Mutating a nanobody against a bacterial isopropylmalate/homocitrate/citramalate synthase

Target sequence: MTSDGTRSPMQGHSQFHGPDWTPQRVAFHQNLEEFADRVGLIVGLQSNGKVSQEKAFEQIKDMWKSLKVSRNDLLH

Starting nanobody, the binder: QVQLVETGGGLVQPGGSLRLSCAASGFTISEYILGWARQVPGKGLEWVSYIFKNGRTLYQDSVKGRFTISRDNAKSTVYLQMNSLKPEDTAVYYCATISVDFLTGLFELSWGQGTQVTVSS

Backbone model:
Amino acid sequence: MTSDGTRSPMQGHSQFHGPDWTPQRVAFHQNLEEFADRVGLIVGLQSNGKVSQEKAFEQIKDMWKSLKVSRNDLLH
Amino acid sequence: QVQLVETGGGLVQPGGSLRLSCAASGFTISEYILGWARQVPGKGLEWVSYIFKNGRTLYQDSVKGRFTISRDNAKSTVYLQMNSLKPEDTAVYYCATISVDFLTGLFELSWGQGTQVTVSS
């Protein structure tokens, strides 16, 4: 509601700063960490010449599709 | 079959310490997110702490700096070290596992039977 950089009274009353860490949100965070780890591995493979830059892009795109499914199931 | 058994609860005075243990069997704990939740009498269940697969931890603000979650993968055990205990920490404490599949998003949550912690003068 208040979005001009001023903290709202509702934000001031919460002992939790940031999103509520439900089990579903914790699970999605784990999938974010897995996504980052897998991207790092793909970059390493590309740097060592084991995959082309185009193949690396396609692999990351496929992983993004998996992350979208995870987001839809866990956050919505 | 997945089993979680909590131990280490009891009666303690304010300012005291307890260490909860959660013995896990039927699965490899390093492949799961592990956590502790507590049921305060007359209130709903609230999450206390999590430990992710890579060992990163999260804490509810009210316990941060006082409680420490840890795990021993070789012993299949999760711990909650509780220091500087307050009457508000009185609750039944439950160990839990969260499993999530990266490719499908399938999500599962399993619980132990709980252990009572009472902080009273």

The site is a mostly helical surface of a protein annotated as this synthase. The binder's CDR2 loop meets target W21, V26, H29, Q30 and E33, while CDR3 stretches from target P23 to R38, M63 and S66. Numbering is sequential along each chain, not by an antibody scheme.

All structures and binding changes here are computed, not measured. Each step mutates the binder and compares it with the parent sequence, the best design so far.

1. Problem: What is the net effect on binding of R to H at position 56 with F to H at 102? Solution: A predicted net loss, so the parent stays. In CDR2, position 56 trades its salt bridge with target E33 for a hydrogen bond. In CDR3, F102 lies against target N31, E34, F35, R38, M63 and S66, whereas the smaller, polar histidine only grazes the area. Either change could be costly.

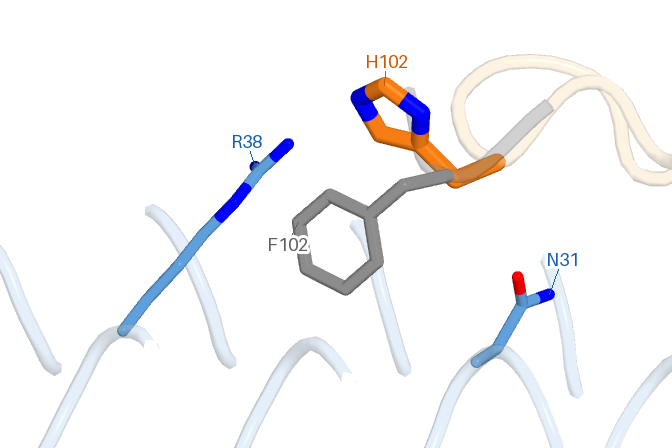
F to H at 102 near target N31 and R38, with the old side chain gray, the new one orange and target residues blue. Only one of the repeated predictions is pictured each time, with dashes for its possible hydrogen bonds; only those that persist from model to model count as bonds in the text.

2. Problem: Suppose someone swaps in F to L at position 52 and F to G at 102. Is that an upgrade? Solution: No, a large predicted downgrade, and both are dropped. No reliable binding arrangement emerges. The parent's F52 covers target V26, H29 and Q30, but removing the whole side chain from the well-packed position 102 seems the likelier cause.

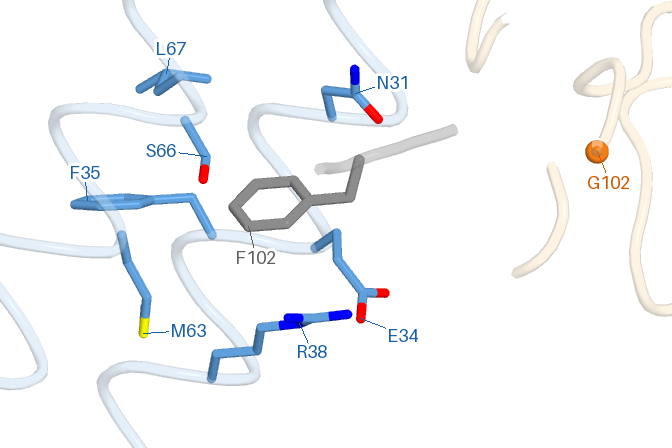
F to G at 102, overlaid on the parent's pose near target F35, R38 and M63.

3. Problem: Explain what D to S at position 101 and G to L at 105 do to binding. Solution: They enhance predicted binding, and both enter the parent sequence. Position 101 only brushes target N31 either way. Leucine at 105 rests on target V69 and S70, plausibly burying helix surface that glycine cannot cover. Binder F102 also gains a backbone hydrogen bond to target N31, and binder L103 reaches target R38.

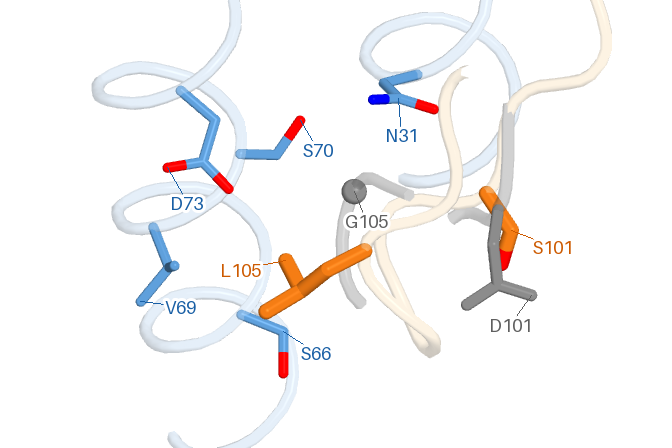
G to L at 105 and D to S at 101, with target N31, V69 and S70.

4. Problem: True or false: L to F at both positions 105 and 109 would outperform the parent. Solution: False, the variant is predicted to underperform and is set aside. F105 keeps target V69 but exchanges S70 for S66, and F109 meets target P23 just as leucine does. The rings add bulk without reaching more residues, though the contacts show no clear cause for the loss.

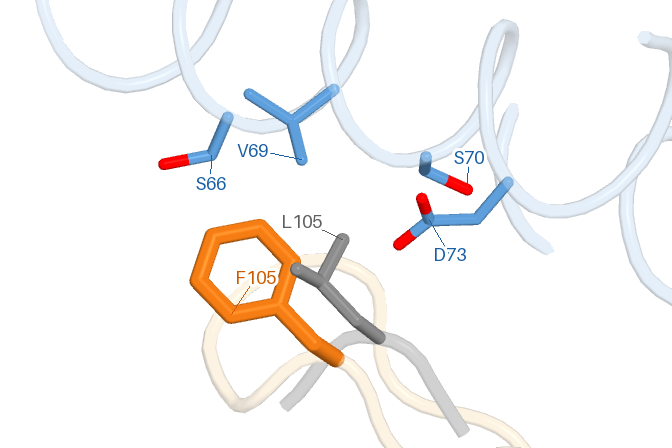
L to F at 105 beside target S66, V69 and S70.

5. Problem: Would F to L at position 52, V to T at 100, L to R at 105 and L to I at 109 be a gain or a loss? Solution: A predicted gain, and all four carry forward. The binder shifts, and R105 keeps target V69 while forming a salt bridge with D73. T100 retains target A27 and Q30, and its hydroxyl allows a hydrogen bond to N31. L52 loosens against the target, and I109 stays on target P23. The new polar pairings may explain the gain, but neither is tested alone.

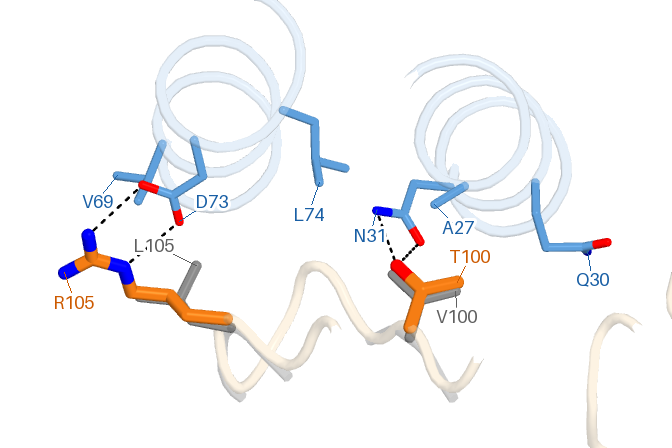
V to T at 100 and L to R at 105, with target N31, V69 and D73.

6. Problem: For F to M at both positions 102 and 107, which way does binding change? Solution: Sharply downward in the prediction, so both phenylalanines stay. The binder moves, and its residues 102 and 103 lose target R38. M107 still meets target P23, Q24, A27 and L74. With so much retained, the contacts explain little, though flexible methionines may fill these spaces less snugly than rigid rings.

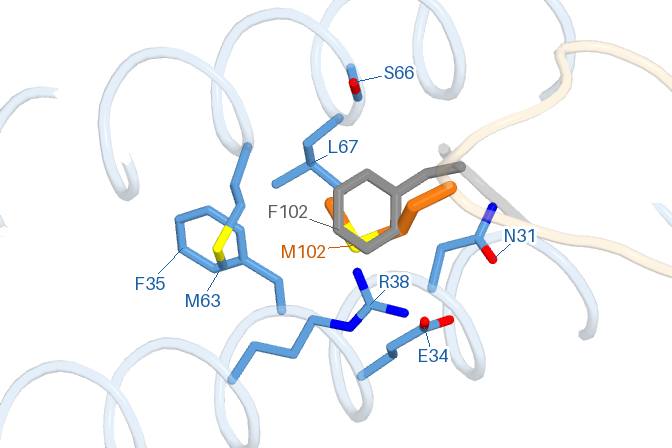
F to M at 102 among target F35, R38 and M63.

7. Problem: What is the net effect of S to E at position 99 with T to S at 104? Solution: Essentially none is predicted, and the parent stands. Neither CDR3 position holds a lasting contact with the target before or after, which probably explains why even an added charge matters so little.

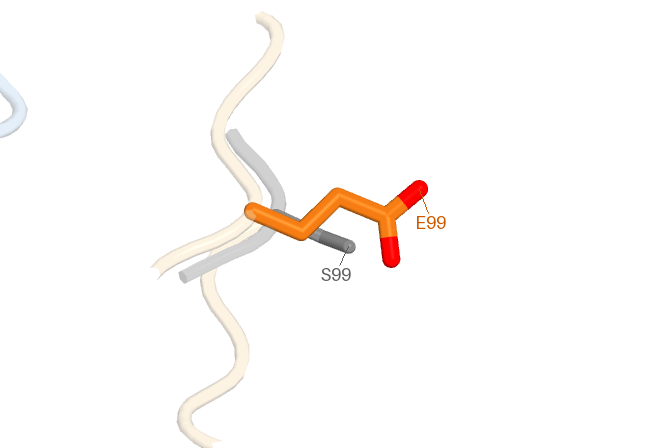
S to E at 99, with no target residue close enough to draw.

8. Problem: Suppose we make Y to V at position 50, N to T at 54, L to F at 58 and F to Y at 107. Is that an upgrade? Solution: No, a predicted downgrade, and none is kept. Y107 adds a hydrogen bond to the backbone of target Q24, but CDR2 gives up two: position 50's to the target W21 backbone and position 54's to target E33. F58 also loses target W21 and V26. The CDR2 losses plausibly outweigh the new bond.

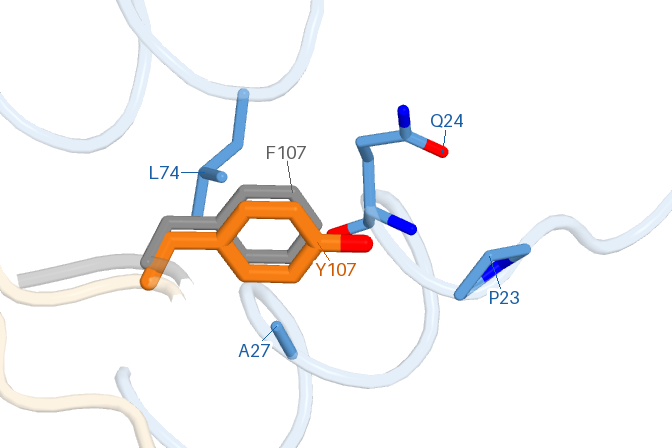
F to Y at 107 beside target P23, Q24, A27 and L74.

9. Problem: Explain the effect of Y to V at position 50, L to Y at 52, S to T at 101 and L to P at 103. Solution: They greatly impair predicted binding and are discarded. In a shifted pose, Y52 covers target V26, H29 and Q30, but V50 loses target P23, V26 and the bond to W21. P103 touches target S66 instead of R38, and T101 has no stable contact. Shortening position 50 is again a suspect, as is proline's constraint on CDR3.

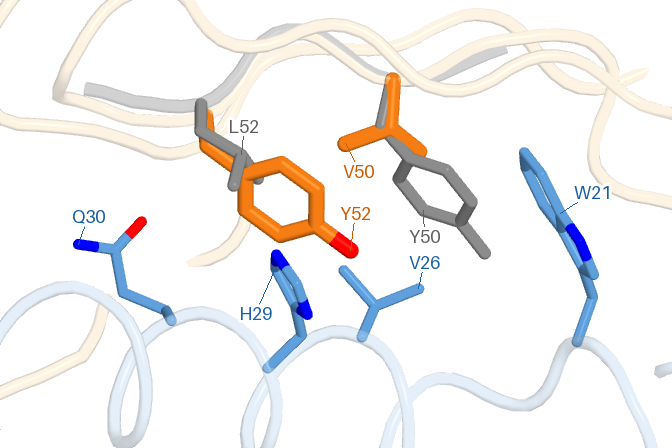
L to Y at 52 and Y to V at 50, with target W21, V26, H29 and Q30.

10. Problem: True or false: L to F at position 52, S to L at 99, F to L at 102 and I to L at 109 would beat the parent. Solution: False, they are predicted to underperform, so the parent remains. F52 regains target V26, H29 and Q30, but as the binder shifts, its Y50 loses target P23 and its L58 loses target V26. L102 makes backbone hydrogen bonds to target N31 and E34 yet misses R38. Contacts at 99 and 109 are unchanged, and no single culprit stands out.

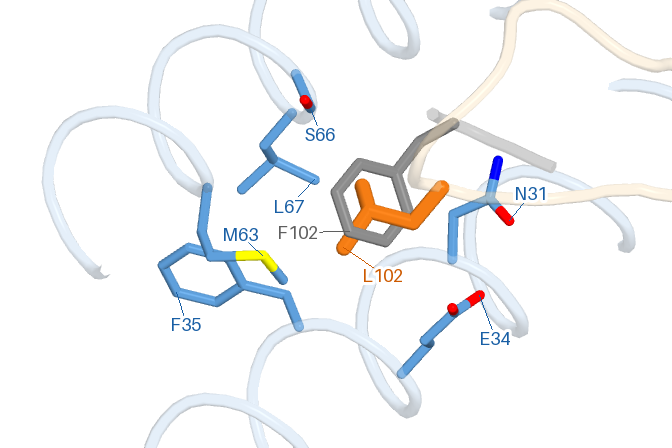
F to L at 102 among target N31, E34, F35 and M63.

11. Problem: Would L to H at position 52, T to D at 57, I to F at 98 and R to T at 105 be a gain or a loss? Solution: A large predicted loss, and all are dropped. The variant has no dependable placement, so its contacts are unknown. Threonine cannot replace R105's salt bridge to target D73, and a ring at 98 might crowd target P23, but both explanations are conjecture.

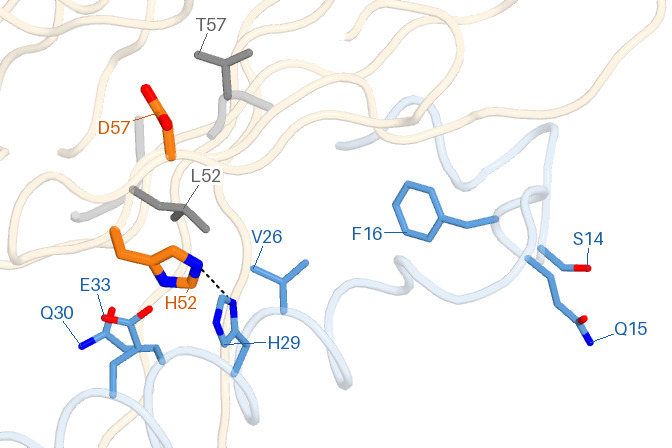
L to H at 52 and T to D at 57, with target S14, Q15, H29 and E33.

12. Problem: For K to H at position 53 with T to F at 100, which way does binding move? Solution: Predicted binding falls steeply, and the parent is retained. H53 holds target Q30 and hydrogen-bonds to E34. F100 leaves target A27, Q30 and N31 for S70, D73 and L74, while binder F102 loses target E34, F35 and M63. The ring seems too large for threonine's place and may displace CDR3.

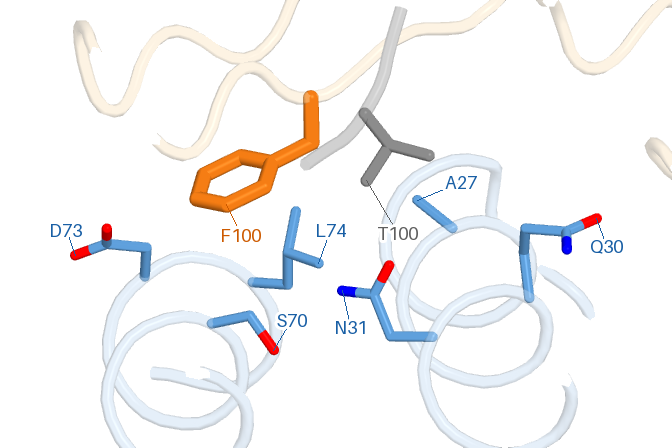
T to F at 100, with target A27, N31, S70 and L74.

13. Problem: What is the net effect of L to F at position 52 with F to L at 102? Solution: A predicted net loss, so neither is kept. As in step 10, F52 packs more widely while binder Y50 and L58 each lose a contact. L102 gains the same backbone bonds but loses target R38 and M63. This pair is thus enough to lower the prediction, perhaps because leucine covers less surface at 102.

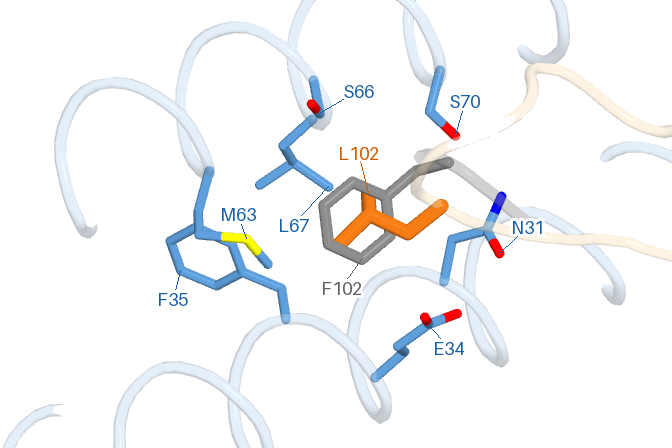
F to L at 102 near target F35, M63 and S66.

14. Problem: Suppose someone swaps in T to S at position 104 and L to T at 106. Is that an upgrade? Solution: Yes, a predicted upgrade, and both join the parent sequence. Neither old residue has a lasting contact. Now the binder repositions, the S104 backbone hydrogen-bonds to target N31, and T106 grazes target L74. Binder L103 takes over target N31, F35, M63 and S66 from F102, which keeps target E34 and R38. Serine at 104 brings no gain in step 7, so the rearrangement may depend on T106 or on the pair.

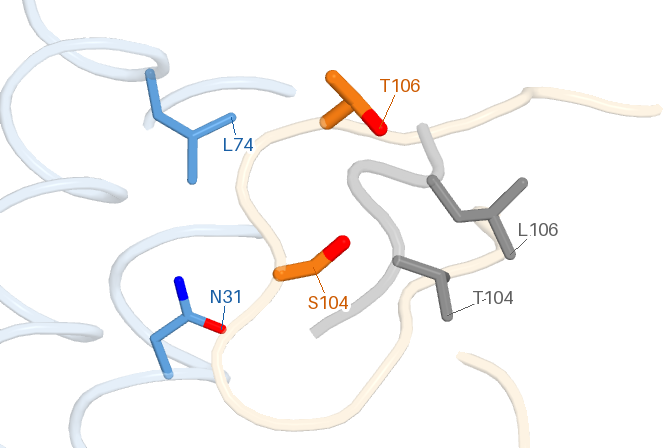
T to S at 104 and L to T at 106, with target N31 and L74.

15. Problem: Explain what R to K at position 56 and S to P at 101 do to binding. Solution: They impair predicted binding and are left behind. K56 preserves the salt bridge with target E33, and P101, like serine, only skims target N31 and E34. Binder L52 loses target H29, but other contacts form, so the interface offers no clear explanation.

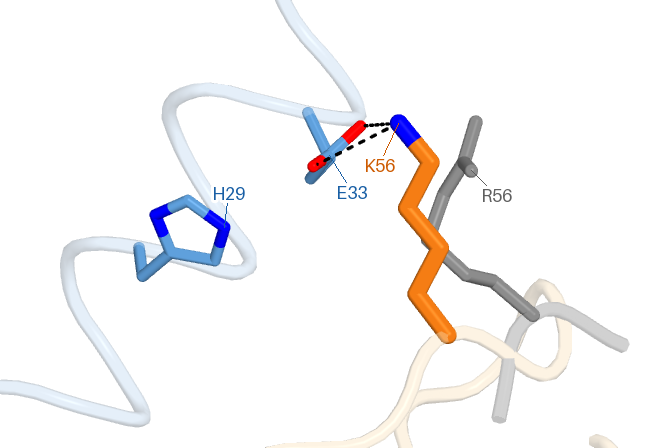
R to K at 56 beside target H29 and E33.

16. Problem: True or false: L to F at position 58 with L to R at 103 would outperform the parent. Solution: False, the variant is predicted to do far worse, and the parent stays. F58 keeps target W21 but trades V26 for H29. R103 abandons the partly hydrophobic patch of target N31, F35, M63 and S66 and sits beside target R38. Lost burial and repulsion between positive charges are likely contributors.

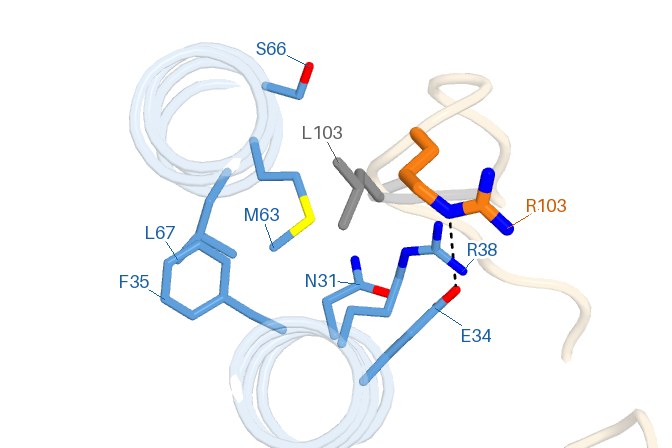
L to R at 103, with target F35, R38 and M63.

17. Problem: Would I to L at position 33, Y to F at 50, S to G at 104 and I to Q at 109 be a gain or a loss? Solution: A large predicted loss, so none carries forward. In CDR1, L33 exchanges target Q30 for A27. F50 still packs but lacks the hydroxyl that bonds to the target W21 backbone. G104 keeps its backbone bond, while polar Q109 draws away from target P23. Several small losses may add up.

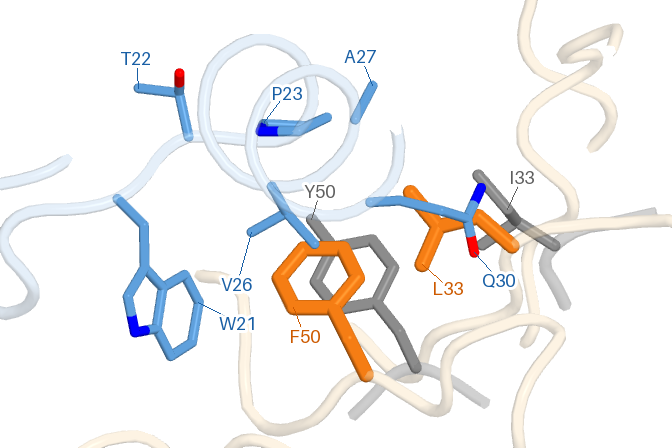
Y to F at 50 and I to L at 33, with target W21, P23, V26 and Q30.

18. Problem: For R to L at position 105 with T to S at 106, which way does binding go? Solution: Far downward in the prediction, and both are dropped. L105 touches target V69 and S70 but cannot form the salt bridge to D73. S106 slips off target L74, and binder L103 loses target N31. Leucine, part of a gain over glycine in step 3, appears a poor substitute for arginine, though position 106 may share the blame.

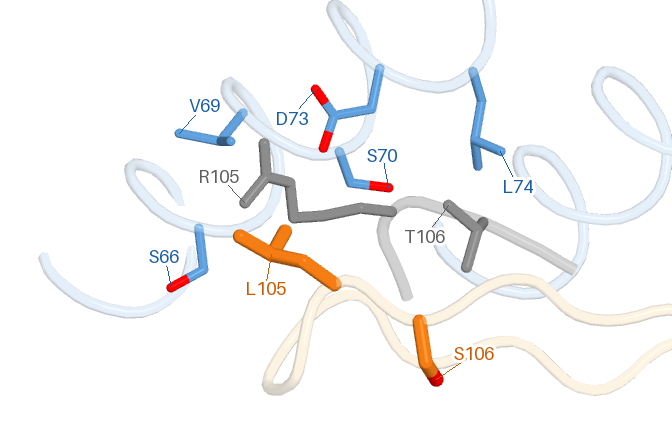
R to L at 105 and T to S at 106, with target V69, D73 and L74.

The best design combines steps 3, 5 and 14. It has a confidently modelled interface and is predicted to bind far better than the start.

Final sequence: QVQLVETGGGLVQPGGSLRLSCAASGFTISEYILGWARQVPGKGLEWVSYILKNGRTLYQDSVKGRFTISRDNAKSTVYLQMNSLKPEDTAVYYCATISTSFLSRTFEISWGQGTQVTVSS

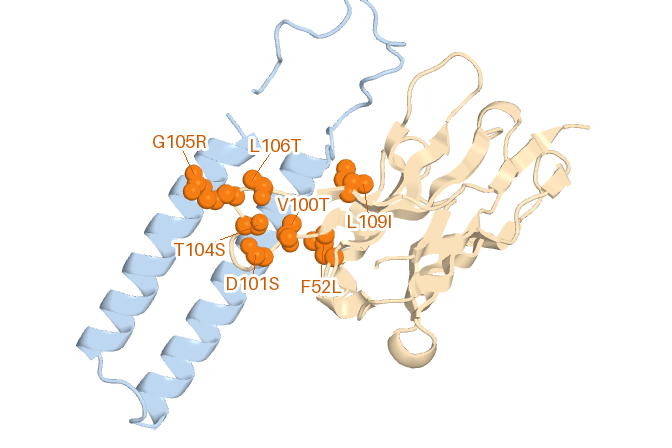
The final complex, with the target pale blue, the binder pale orange and side chains that differ from the start as orange spheres.

What does this target want from a binder? Since mutations come in groups, single preferences are inferences. The predictions favor hydrophobic CDR3 side chains: F102 against target E34 and R38, L103 on target F35 and M63, F107 between target P23 and L74, and I98 and I109 on target P23. They also favor positive partners for the target's acids, with binder R56 at E33, K53 at E34 and R105 at D73. In CDR2, Y50 supplies a ring and a hydroxyl for target W21, N54 hydrogen-bonds to target E33, and leucines suit 52 and 58. Small polar residues at binder 100, 101, 104 and 106 accompany the gains.

The predictions disfavor shrinking binder F102, removing the hydroxyl at 50, putting a ring at 58 or 100, bringing a positive charge at 103 near target R38, and giving up the salt bridge to target D73.